Student: The target is a glutaredoxin family protein from Actinomycetes: MTEVRFYTRAHCHLCEEARRLLSAECARAGLEFAEIDVDSDPELRARYGEYVPVVVVDDTQVGYWRIEPARLRAALGSAPGHDTAPRWWRRRRTPGG
The starting design is a 63-residue minibinder: PSFEERFQALVKRLEAGEDLEEIAEALKQLILENRRGGASLEEADKYAYLWVKLYDKYVVPNQ
How does it sit?

Tutor: Every structure and binding outcome here is computed, not measured. Binder helix 2 lays K28, I31 and L32 against target W65, and helix 3 adds A48, W51 and V52. Binder Y49 rests on target H13 and L14. Binder R36, K53 and D56 form salt bridges with target E50, E17 and R66, respectively.

Student: What's the verdict on the first round: V to S at position 52, K to R at 53 and Y to S at 55?

Tutor: Unfavourable, with far weaker predicted binding. No reliable pose emerges. Binder V52 covers target L14, W65 and R66, and binder Y55 also meets that arginine; small, polar serines probably cannot replace this packing.

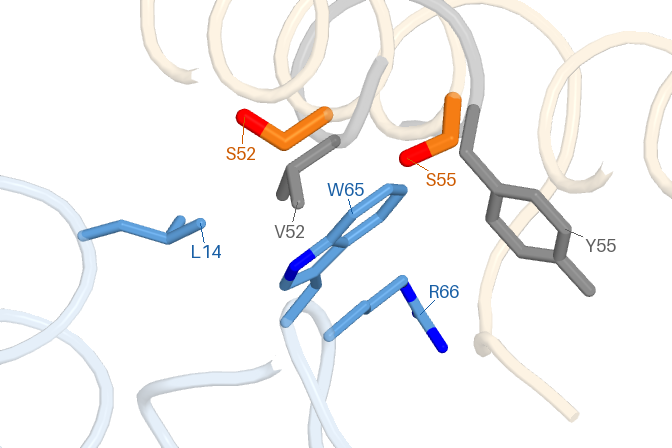
V to S at 52 and Y to S at 55 on the earlier pose, old side chains gray, new orange, and target L14, W65 and R66 blue. The close-ups each come from a single predicted structure, whose polar contacts are dashed; the discussion ignores those that don't recur across predictions.

Student: Characterise the outcome of A to K at position 48.

Tutor: Improved predicted binding, making this the running best. Lysine keeps alanine's contact with target W65 and reaches target E50, adding a salt bridge and a backbone hydrogen bond. Its long stem and positive tip seem to suit these aromatic and acidic neighbours. Binder R35 also takes over R36's bridge to that glutamate.

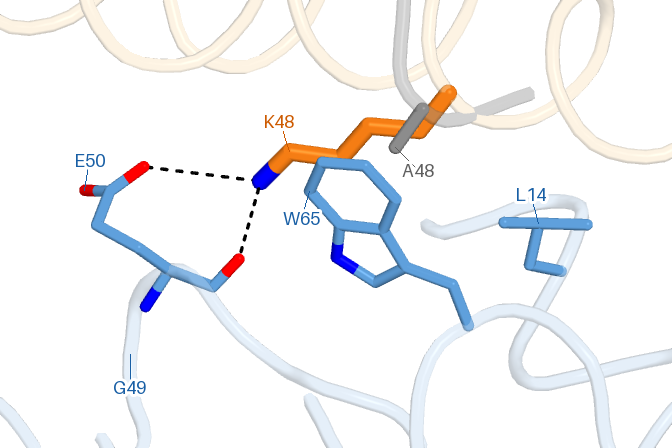
A to K at 48, with target L14, E50 and W65.

Student: Does L to W at position 41, with K to L at 48, strengthen binding?

Tutor: No, modelled binding gets far weaker. Tryptophan touches target R9, as its predecessor does. Binder L48 still meets target W65 but cannot pair with target E50, and binder R35 loses its bridge too, a plausible cause.

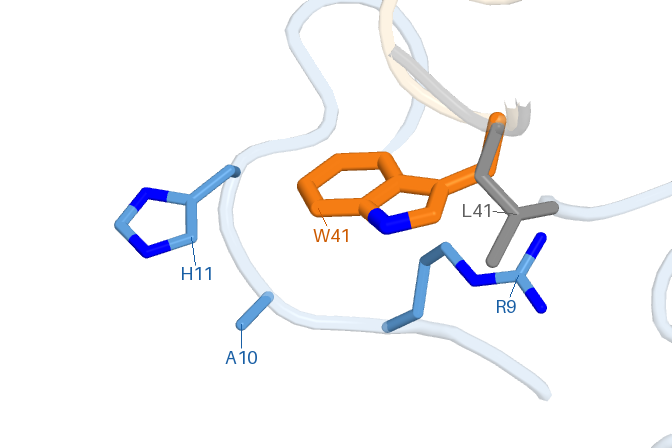
L to W at 41 on the new pose, with target R9, A10 and H11.

Student: What's the verdict on Y to E at position 55 and D to Q at 56?

Tutor: Unfavourable: predicted binding falls sharply. Both face target R66. Binder E55 only grazes it where tyrosine packs, and neutral Q56 touches it without aspartate's salt bridge. Either loss could matter.

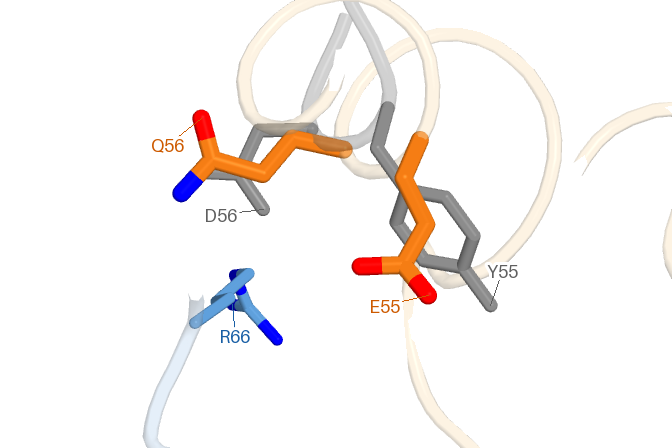
Y to E at 55 and D to Q at 56, with target R66.

Student: Characterise K to A at position 12, R to Y at 36 and D to E at 56.

Tutor: Improved binding in the model, so all three carry forward. Binder Y36 lies against target E50, where R36 no longer holds steadily. Binder E56 gives up the bridge to target R66, and position 12 stays off the interface. The tyrosine may help, but its effect isn't isolated.

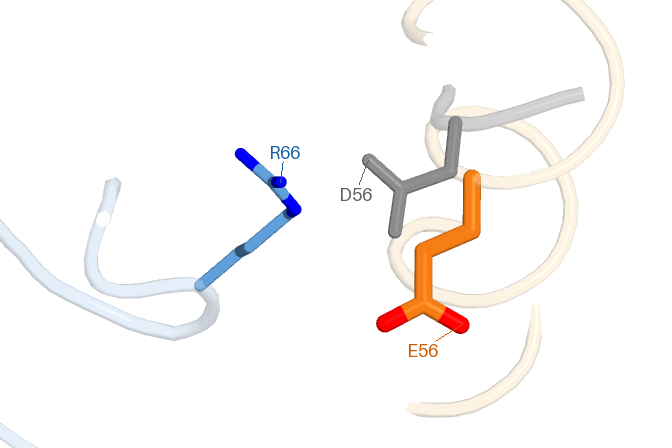
D to E at 56, with target R66.

Student: Does R to K at position 6 strengthen the hold?

Tutor: No, predicted binding stays roughly where it is, and the running best stands. Neither side chain at this helix 1 position steadily contacts the target.

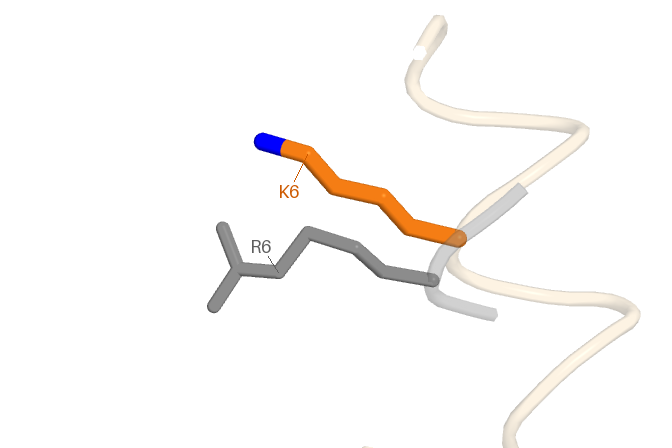
R to K at 6, with no target residue close enough to draw.

Student: What's the verdict on Y to D at position 36 and K to G at 48?

Tutor: Unfavourable, with much weaker computed binding and no dependable pose. Both original residues engage target E50. Glycine removes the lysine's charge and may loosen helix 3, while aspartate could repel the glutamate.

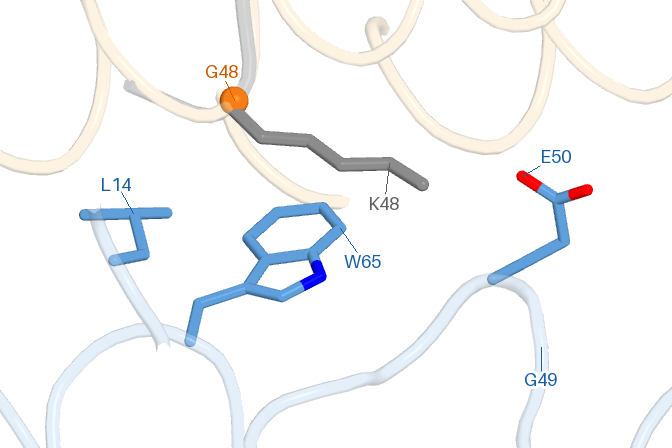
K to G at 48 on the earlier pose, with target L14, E50 and W65.

Student: Characterise I to V at position 31, L to E at 41 and W to E at 51.

Tutor: Severely impaired predicted binding. The placement becomes uncertain. Binder I31 and W51 flank target W65, so shortening one and charging the other probably spoils its nonpolar surroundings. Binder L41 only brushes target R9 and E50.

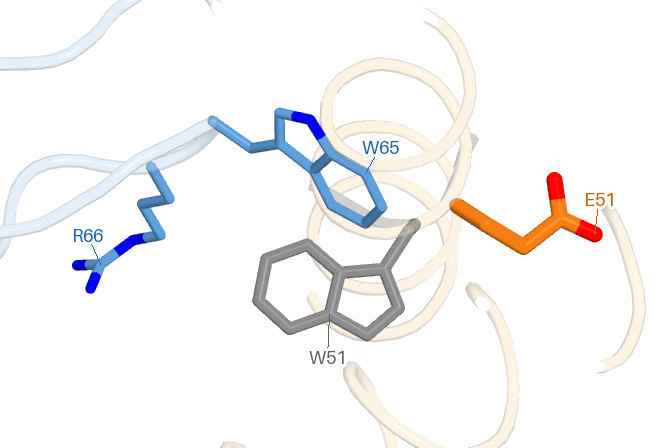
W to E at 51 on the earlier pose, with target W65 and R66.

Student: Do R to H at position 35, Y to L at 49 and V to Y at 60 strengthen binding?

Tutor: No, it is predicted to weaken greatly, with no settled pose. The edits remove binder R35, which bridges to target E50, and the ring covering target H13 and L14, while adding bulk near target R66. Any could contribute.

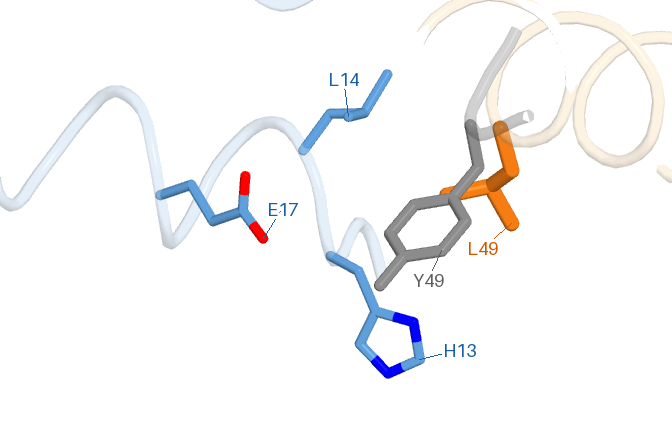
Y to L at 49, with target H13, L14 and E17.

Student: What's the verdict on K to W at position 28, R to Y at 35 and Y to D at 55?

Tutor: Unfavourable: modelled binding drops steeply. The original residues meet target Y64 and W65, E50, and R66, respectively. Without a trustworthy pose, disruption at those spots is only an inference.

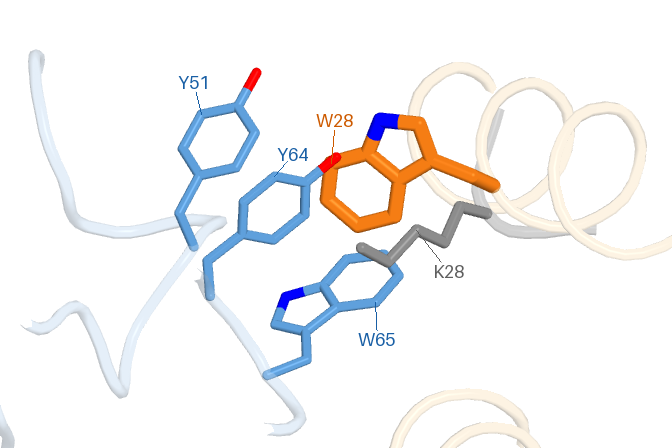
K to W at 28 on the earlier pose, with target Y51, Y64 and W65.

Student: Characterise A to K at position 12, Y to R at 36 and K to N at 48.

Tutor: Impaired binding, by prediction. Binder R36 bridges to target E50 and hydrogen-bonds to target Y51. However, binder N48 keeps only the contact with target W65, and binder R35 loses its bridge.

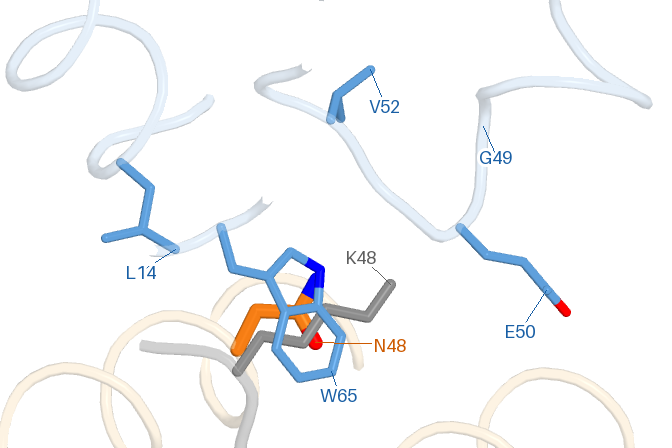
K to N at 48, with target L14, E50 and W65.

Student: Do just Y to R at position 36 and K to N at 48 strengthen binding?

Tutor: No, predicted binding again weakens, so the loss doesn't require the edit at 12. The same trade occurs around target E50, suggesting that a bridge from binder 36 cannot replace those from 35 and 48.

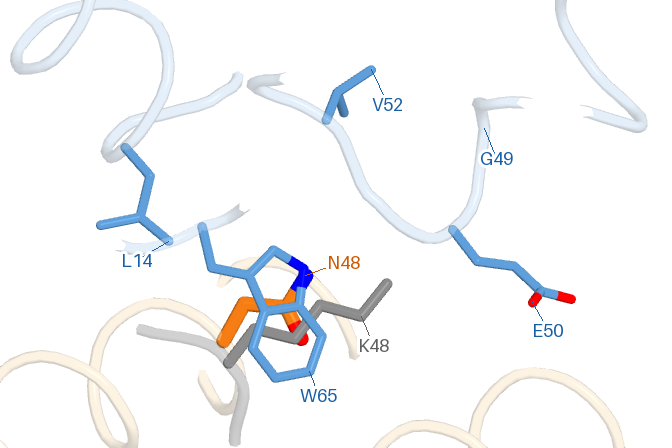
K to N at 48, with target G49, E50 and W65.

Student: What's the verdict on L to I at position 32?

Tutor: Unfavourable, with weaker expected binding. Both side chains touch target Y51 and W65, but binder Y49 leaves target H13 and binder K53 loses target E17. Isoleucine's earlier branching may shift how the helices sit.

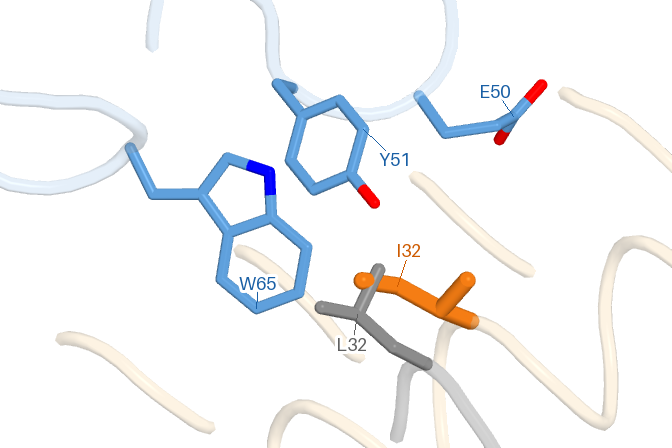
L to I at 32, with target E50, Y51 and W65.

Student: Characterise V to Q at position 60.

Tutor: Greatly impaired binding in the model. Near the end of helix 3, valine scarcely reaches target R66, whereas glutamine hydrogen-bonds to it. The contacts don't explain this result.

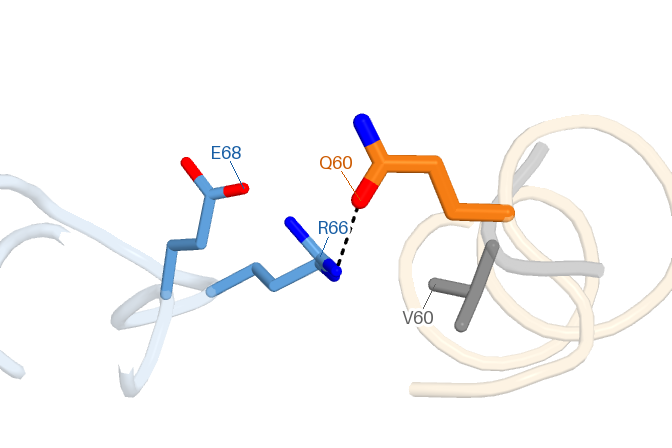
V to Q at 60, with target R66 and E68.

Student: Do I to H at position 31, Y to W at 49 and K to R at 53 tighten the hold?

Tutor: No, computed binding is far weaker and the pose unresolved. Histidine brings polarity beside target W65, and tryptophan may crowd target H13 and L14. Arginine keeps the charge facing target E17, though this round cannot separate the edits.

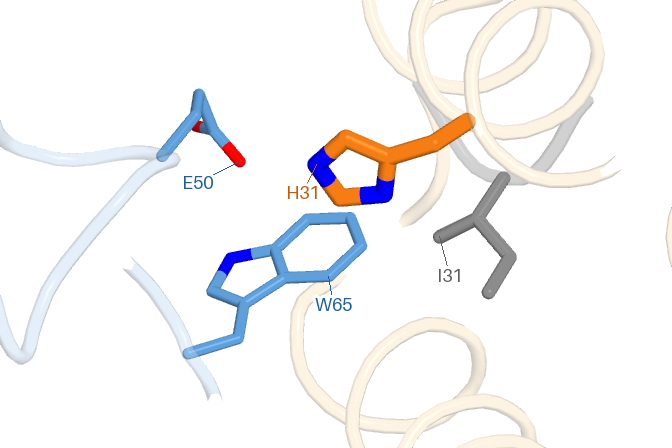
I to H at 31 on the earlier pose, with target E50 and W65.

Student: What's the verdict on L to Y at position 41?

Tutor: Unfavourable, with weaker predicted binding. Leucine skims target R9 and E50, while tyrosine settles against the arginine. That fuller contact leaves the decline unexplained.

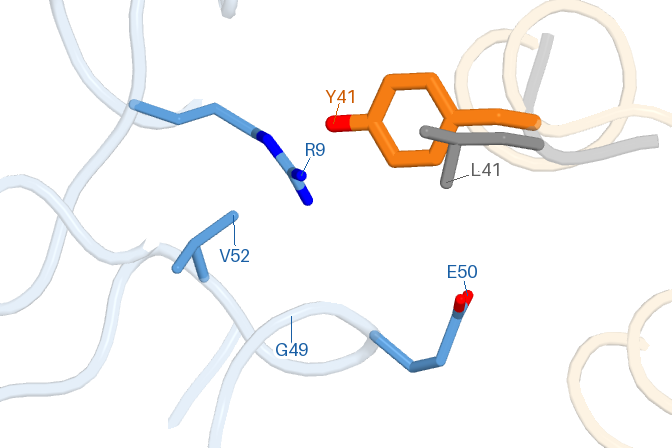
L to Y at 41, with target R9 and E50.

Student: Characterise K to R at position 28 and K to E at 53.

Tutor: Improved predicted binding, and a new running best. Binder R28 keeps the packing on target Y64 and W65 and adds hydrogen bonds to that tyrosine, including its backbone. Binder E53 abandons the bridge to target E17. Arginine's broad hydrogen-bonding tip plausibly helps, but neither edit appears alone.

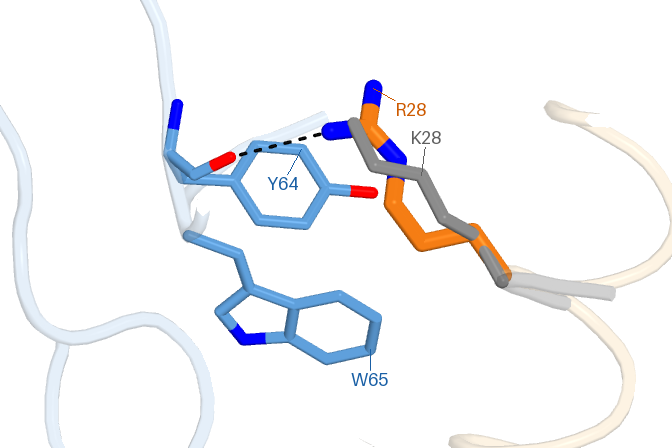
K to R at 28, with target Y64 and W65.

Student: Which design comes out best overall?

Tutor: That one, predicted to bind far better than the start: PSFEERFQALVARLEAGEDLEEIAEALRQLILENRYGGASLEEADKYKYLWVELYEKYVVPNQ
It carries A12, R28, Y36, K48, E53 and E56. In its confidently modelled interface, binder E56 forms a salt bridge with target R66.

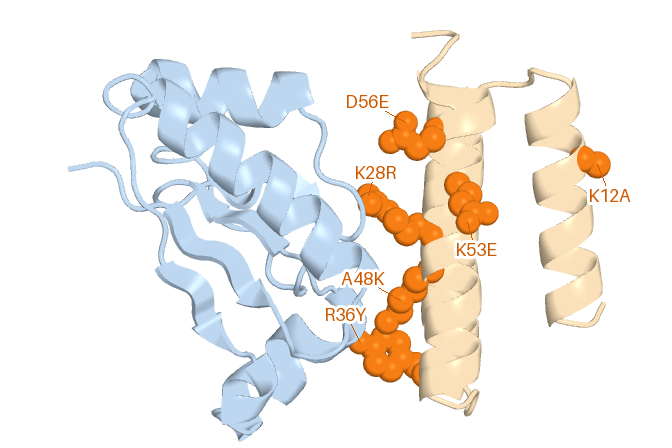
The final complex, target pale blue and binder pale orange, with side chains that differ from the start as orange spheres.

Student: What does this target want from a binder?

Tutor: The predictions favour nonpolar packing around target W65, from binder I31, L32, W51 and V52. Target E50 suits long, positive side chains at binder 35 and 48, with Y36 alongside; lysine at 48 is the only gain traced to a single edit. The favoured design also sets binder R28 against target Y64, binder Y49 over target H13 and L14, and binder Y55 and E56 beside target R66. A bridge to target E17 appears dispensable.

The predictions disfavour replacing binder K48 with uncharged residues, or making the packing residues small or polar, though that evidence comes from combined edits. Individually, they disfavour isoleucine at 32, tyrosine at 41 and glutamine at 60, even though the last two add contact.